Shaping a minibinder against a GNAT family acetyltransferase

A tryptophan sits in a loop of this target, a GNAT family N-acetyltransferase from Alphaproteobacteria, with a glycine and a proline just after it. Around its broad ring lies a site of small nonpolar patches and scattered charges. The binder aimed at it was a helical miniprotein of 93 residues.

The target sequence, possibly one domain of the full protein: MSSRFGLEIRAADNVDAPGVAELMAASGLPANPVAIAARLERLRAERATVLLAVEWGPPSGLIIFHPRQTLLADLPIAFVSTLLVGPDARRKGIGRTLLKSASQAARSAGCGELHLSAPPEADSLRAFCQATGFAEQDSGFVRALRKQRTA

The starting design: NVREFIRVYRQIQRLYDIIMALAAKFDRDLYRQARREKNRYKWYFNWVMDAGNVTLEYVELFRRMRDRLRRFLRRVRREYRKWLRRERRRHGQ

Predicted starting complex, target first:
């Protein structure tokens, strides 16, 4: 019953950092609002798009994508770096609405495809992507650029 | 900006109290959600106050959220009135 009220998708502003931090903390992620404000500013400077899902309180979800042009295609891709839906917003459709809005924004920015990275153990995210029209294509690789021990 | 931020925060808290009082009668999920959101705003407000830099942008954000809550409260009142009419029919039959 709680999800029958209006939902707004809007761009994040700098002052949204505390609400985003709280959403991240509720999702089990590190949540320093000062650091998050700095990251939001860097994302804006890098031309990333940060969209928030807002019902009537602090943000209930967010999606972040980055246009990326490669030599291999005429059109840029929209790389989704983050998709978070808060525990109180799991009923649904907030993730689909965020994805729909991001797809529309990416298309308007000239992107030809939407790409999303899911960790290997993210079964619920993988199922969401399959249900929303993604084709699973890539094996990802990570190479560390910074040593963990410098002593 | 601090006095205005506090004033708007108090308005938000009062709106949540009204929503919770109505929801307690007909919609337990809404009541629990409103209580949780009230606490999220309390945390948000305290963080901004403790950081010591209450900018106009924070005041404007809280004003926008207050205005959204006012619109939401109108919908909650409408749903409550629908619930009351249904309860009257059940008891009048």
């Amino acid at each position: 019953m709680s999800s029958r009220f209006g939902l707004e998708i809007r761009a994040a502003d700098n002052v949204d950092a505390p609400g985003v931090a709280e959403l991240m903390a509720a999702s089990g992620l590190p949540a320093n609002p000062v650091a998050i404000a700095a990251r939001l500013e860097r994302l804006r400077a890098e031309r990333a798009t940060v969209l928030l899902a807002v019902e009537w309180g602090p943000p209930s979800g967010l999606i972040i994508f980055h246009p990326r042009q490669t030599l291999l295609a005429d059109l840029p891709i929209a790389f989704v770096s983050t998709l978070l839906v808060g525990p109180d917003a799991r009923r649904k459709g907030i993730g689909r609405t965020l994805l729909k809005s991001a797809s529309q924004a990416a298309r308007s920015a000239g992107c030809g495809e939407l790409h999303l990275s899911a960790p290997p153990e993210a079964d619920s995210l993988r199922a969401f992507c399959q249900a929303t029209g993604f084709a699973e294509q890539d094996s990802g690789f990570v190479r560390a650029l910074r040593k963990q021990r410098t002593a | 900006n601090v006095r205005e931020f506090i004033r708007v925060y108090r308005q938000i808290q009062r709106l949540y109290d009204i929503i919770m009082a109505l929801a307690a009668k007909f919609d337990r999920d809404l009541y629990r959600q409103a209580r949780r959101e009230k606490n999220r705003y309390k945390w948000y407000f305290n963080w901004v106050m403790d950081a010591g830099n209450v900018t106009l942008e924070y005041v404007e954000l809280f004003r926008r959220m207050r205005d959204r809550l006012r619109r939401f409260l109108r919908r909650v009142r409408r749903e409550y009135r629908k619930w009351l009419r249904r309860e009257r029919r059940r008891h009048g039959q």

Every structure and every judgment of binding here came from computation, and none from experiment. Each variant was made from the working design, the best so far, and compared with it.

The first variant put methionine in place of Arg36, which reached from the binder's second helix to lie against the target's Asp88 in a salt bridge. Predicted affinity fell sharply, and the complex could not be modelled with confidence. Methionine is long but uncharged, so losing the bridge was a likely cause.

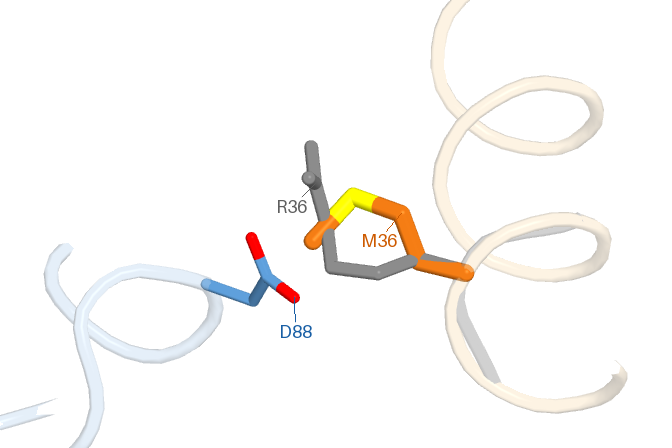
Methionine in place of Arg36, laid onto the earlier pose near target Asp88, with the old side chain gray, the new one orange and the target's residues blue. Here and below, any dashes link polar atoms that lie close in one sampled model; the description keeps to bonds found in a majority of the models.

Next came tyrosine in place of Arg40 and phenylalanine in place of Tyr58. Arg40, on the second helix, touched the target's Glu22 and Pro58, forming a salt bridge with the former and a hydrogen bond to the Pro59 backbone. Tyr58, on the third, covered target Val15 and Pro18. The pair was predicted to bind far worse. No reliable binding arrangement emerged, and neither mutation could be blamed alone.

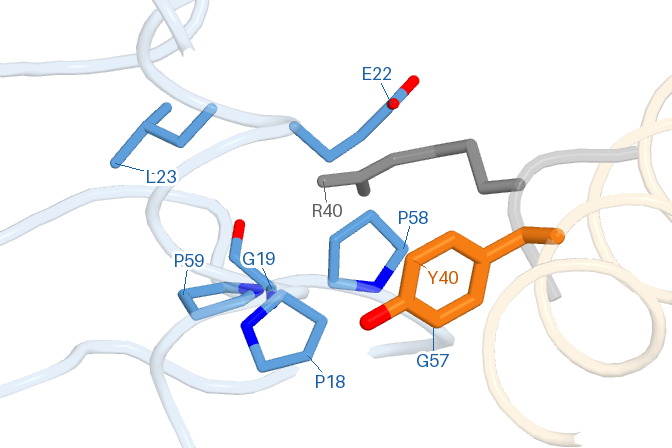
Tyrosine in place of Arg40, with target residues including Pro18, Glu22, Pro58 and Pro59.

Leucine in place of Arg64 removed a third-helix positive charge that sat close to the target's likewise positive Arg10. This variant underperformed in silico, and its placement was uncertain. Easing a repulsion would ordinarily help, so the contacts did not explain the result.

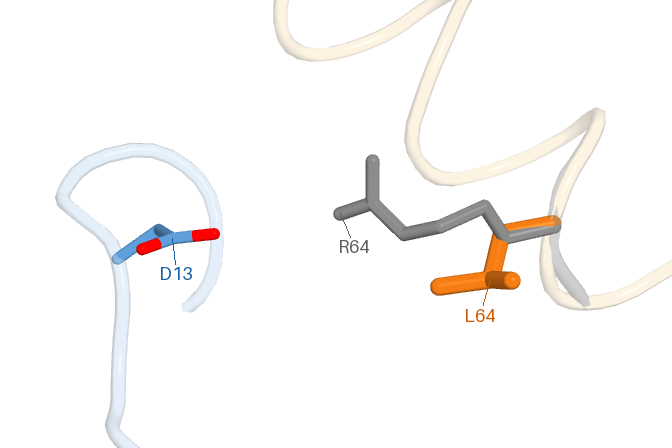
Leucine in place of Arg64, overlaid on the earlier pose beside target Asp13.

Another variant carried leucine in place of Arg36, the salt-bridge partner of target Asp88. Its predicted affinity was far lower, with no trustworthy model of the complex. Like methionine, leucine probably left the carboxylate without a useful partner.

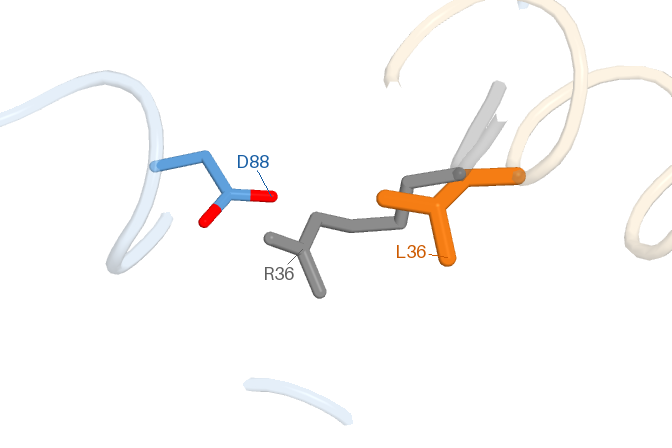
Leucine in place of Arg36, shown with target Asp88.

Phenylalanine went in place of Arg40, which met the target's Glu22, Pro58 and Pro59 backbone. Predicted affinity fell, and the binder's position became doubtful. The ring could offer neither salt bridge nor hydrogen bond, which may have mattered in this version of the interface.

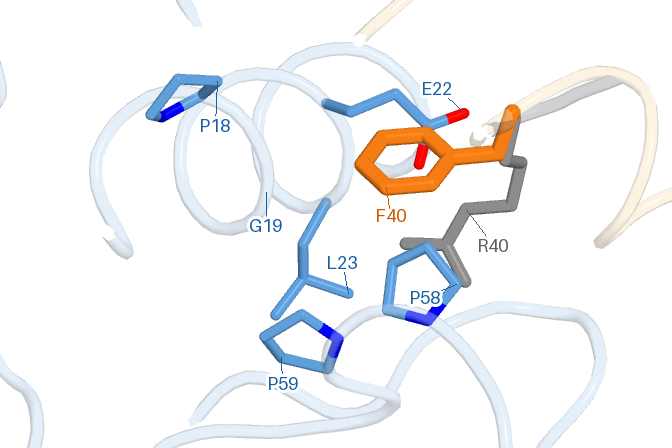
Phenylalanine in place of Arg40, set onto the earlier pose among target Pro18, Gly19, Glu22 and Pro58.

Phenylalanine in place of Tyr44 altered a second-helix residue that rested on target Pro18 and Gly19 and hydrogen-bonded to the Val15 backbone. The variant was predicted to bind much worse and could not be placed reliably. Since only a hydroxyl was removed, the starting design apparently leaned on that hydrogen bond.

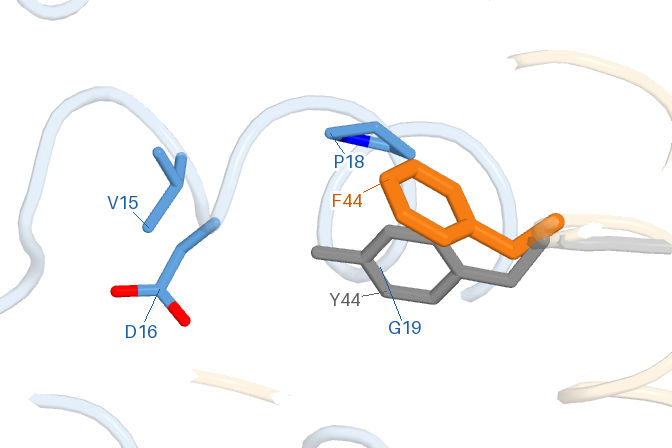
Phenylalanine in place of Tyr44, laid onto the earlier pose with target Val15, Asp16, Pro18 and Gly19.

Aspartate in place of Tyr41 removed a second-helix ring lying against target Gly57 and Pro58. Predicted affinity was essentially unchanged, and the mutation was not kept. The aspartate only grazed Pro58, suggesting that the ring had contributed little here.

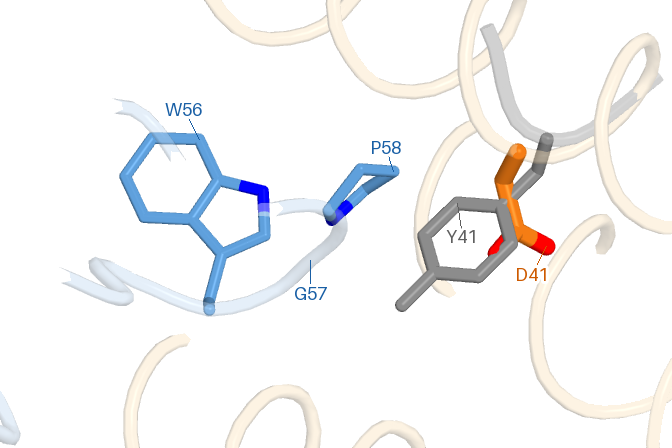
Aspartate in place of Tyr41, beside target Trp56, Gly57 and Pro58.

Histidine in place of Arg36 was paired with leucine in place of Met65. The arginine bridged to target Asp88, while the third-helix methionine touched target Val54. Together they underperformed in silico, leaving no dependable picture of the interface. Histidine is short and mostly neutral, so it was plausibly a poor partner for Asp88, though the leucine may also have played a part.

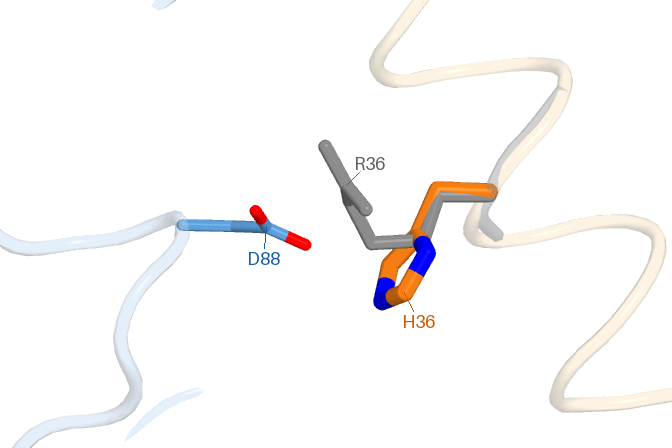
Histidine in place of Arg36, overlaid on the earlier pose near target Asp88.

Tryptophan in place of Tyr58 enlarged the ring that covered target Val15 and Pro18. Predicted affinity was lower. The bulkier side chain may have fitted this patch badly, but the model was too uncertain to show it.

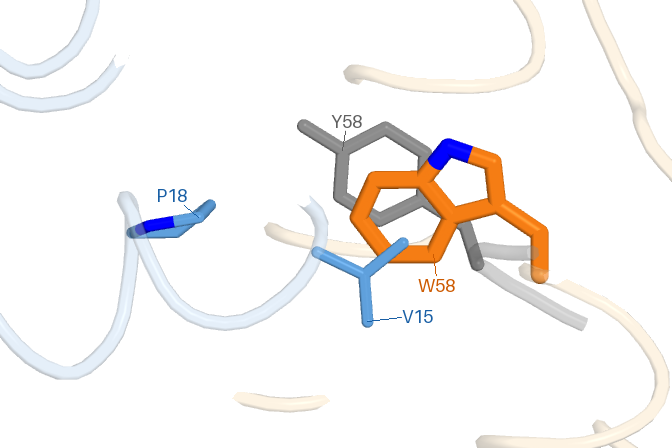
Tryptophan in place of Tyr58, with target Val15 and Pro18.

Then came leucine in place of Gln33, a second-helix neighbor of target Trp56, and methionine in place of Arg40, the partner of target Glu22, Pro58 and Pro59. Predicted affinity fell steeply, and no convincing complex was found. Losing arginine's polar contacts may have contributed, but the two effects could not be separated. The starting sequence remained the working design.

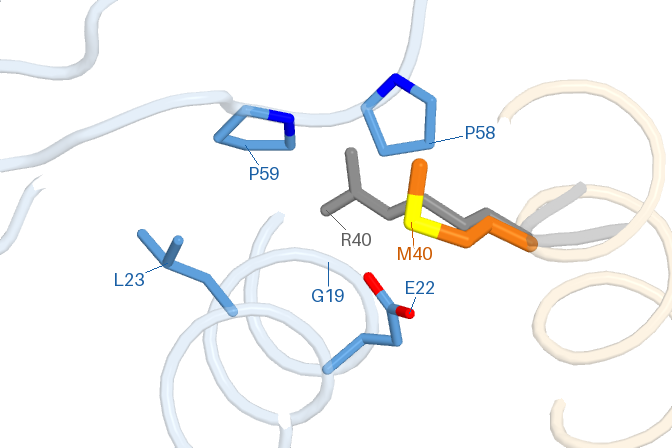
Methionine in place of Arg40, set onto the earlier pose near target Gly19, Glu22, Pro58 and Pro59.

The next variant combined phenylalanine in place of Arg40 with tyrosine in place of Arg75. Arg40 held the salt bridge to target Glu22, while Arg75, on the third helix, leaned against target Phe5. This combination was predicted to bind far better and became the working design.

Phe40 nestled among the target's Pro18, Gly19, Glu22 and Pro58, and Tyr75 lay against its Arg4 and Phe5. Elsewhere, binder Glu37 gained a hydrogen bond to target Trp56 and contact with Pro58, and Gln33 took over from Arg36 in nestling against target Asp88. Binder Trp43 and Tyr44 lost touch with target Glu22 and Gly19, respectively. Because Phe40 alone had underperformed, Tyr75 made the difference in that setting, although it was never tested by itself. Perhaps its aromatic contact with Phe5 steadied the binder enough for Phe40 to settle between the prolines.

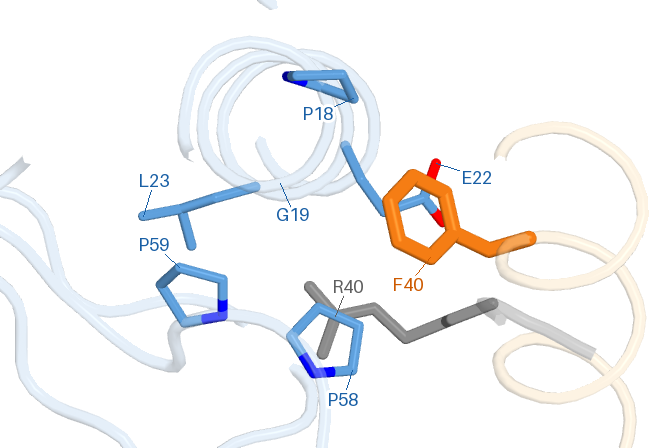
Phenylalanine in place of Arg40, among target Pro18, Gly19, Glu22 and Pro58.

Leucine in place of Glu37 came with serine in place of Tyr41. On the second helix, the glutamate hydrogen-bonded to target Trp56 and touched Pro58, while the tyrosine covered Gly57 and Pro58. The variant underperformed in silico by a wide margin and was dropped. Leu37 still met Trp56 and Pro58, but Ser41 made no lasting contact, and binder Met65 lost target Gly57. Removing a hydrogen bond and a ring together may have left this loop too loosely held.

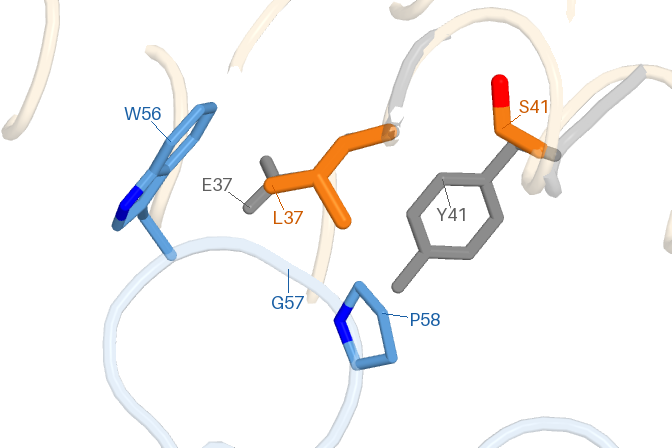
Leucine in place of Glu37 and serine in place of Tyr41, with target Trp56, Gly57 and Pro58.

Phenylalanine in place of Tyr44 was then tried on the new working design, where the tyrosine touched target Pro18 and still bonded to the Val15 backbone. Predicted affinity rose, and the mutation was kept. Phe44 stayed against Pro18, and binder Phe72 picked up target Met1. The same change had been very costly earlier. With Phe40 and Tyr75 present, the hydrogen bond may have become dispensable, though the contacts did not clearly explain a gain.

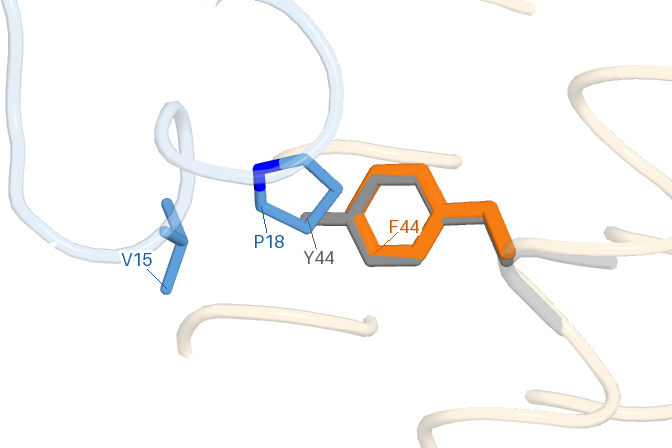
Phenylalanine in place of Tyr44, beside target Val15 and Pro18.

Tyrosine in place of Glu37 changed the residue that bonded to target Trp56 and touched Pro58. It outperformed the working design in silico and was carried forward. The ring spread across Trp56, Gly57 and Pro58. Binder Tyr16 and Leu30 also closed on Trp56, with Tyr16 bonding to its backbone, while Tyr41 let go of Pro58. A broad ring probably covered this loop well enough to repay the lost hydrogen bond, which the smaller leucine, paired with Ser41, may not have done.

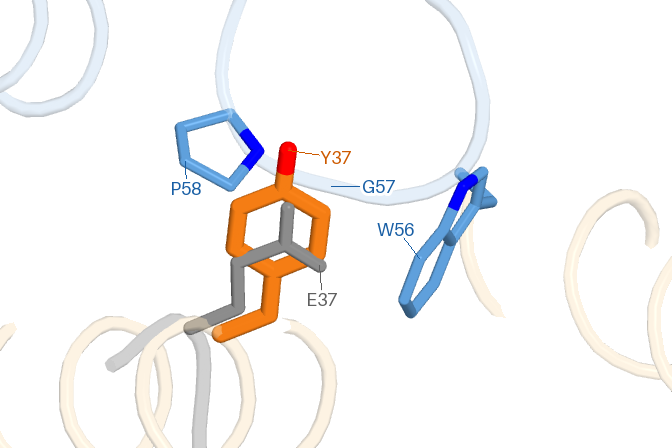
Tyrosine in place of Glu37, alongside target Trp56, Gly57 and Pro58.

Phenylalanine in place of Tyr41 took the hydroxyl from a ring now touching only target Gly57. Predicted affinity held about level, so the tyrosine stayed. Phe41 made the same contact, implying that the hydroxyl added little.

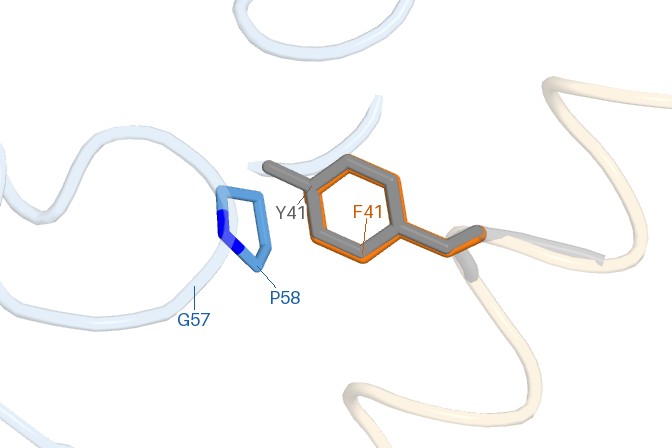
Phenylalanine in place of Tyr41, with target Gly57 and Pro58.

Valine in place of Trp47 shrank a second-helix side chain that rested on target Pro18 and Pro33. The variant was predicted to bind about as well and was not adopted. Val47 had no consistent contact with the target. Binder Trp43, which reached the same prolines in the working design, may have made the larger ring redundant.

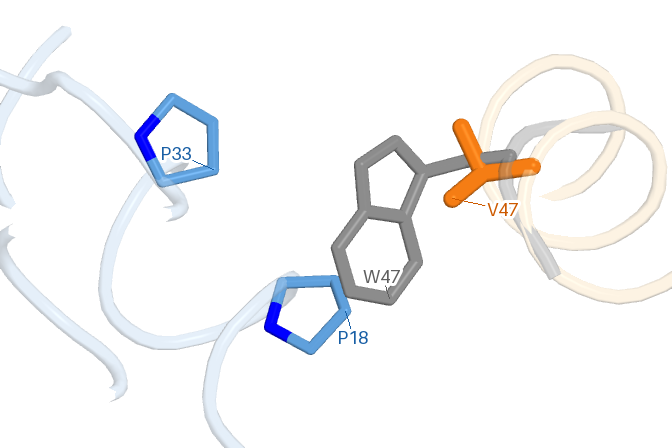
Valine in place of Trp47, with target Pro18 and Pro33.

The best design overall carried tyrosine in place of Glu37 and Arg75, and phenylalanine in place of Arg40 and Tyr44. It was predicted to bind far better than the start, with a confidently modelled interface.

Its sequence: NVREFIRVYRQIQRLYDIIMALAAKFDRDLYRQARRYKNFYKWFFNWVMDAGNVTLEYVELFRRMRDRLRRFLRYVRREYRKWLRRERRRHGQ

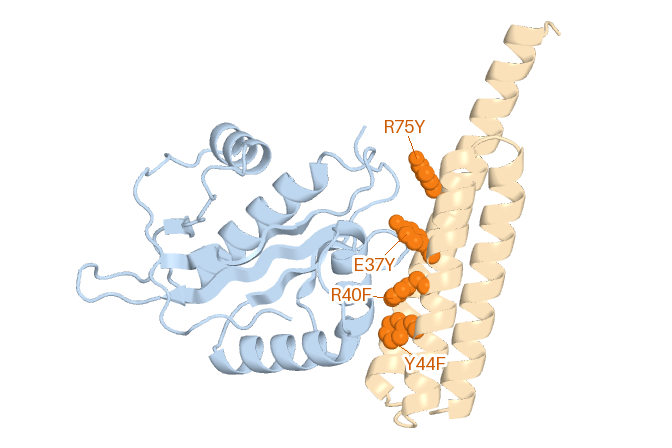
The whole final complex, with the target pale blue, the binder pale orange and the side chains that differ from the start as orange spheres.

Against this target, the predictions favored aromatic and nonpolar cover. Target Trp56 was surrounded by binder Tyr16, Leu30, Gln33, Ala34, Tyr37, Met65, Leu69 and Phe72, with Arg68 bonding to nearby backbone. The patch around target Pro18 suited phenylalanines at binder positions 40 and 44, once a tyrosine at 75 lay against target Arg4 and Phe5. Binder Tyr58 and Leu61 covered target Val15, while positions 41 and 47 tolerated single changes.

The predictions argued against tryptophan at binder position 58, leucine at 64, and leucine at 37 combined with serine at 41. They also disfavored stripping the polar contacts of Arg36, Arg40 or Tyr44 from the starting interface without support elsewhere. Those contacts appeared dispensable only after the rings at 40 and 75 were both in place.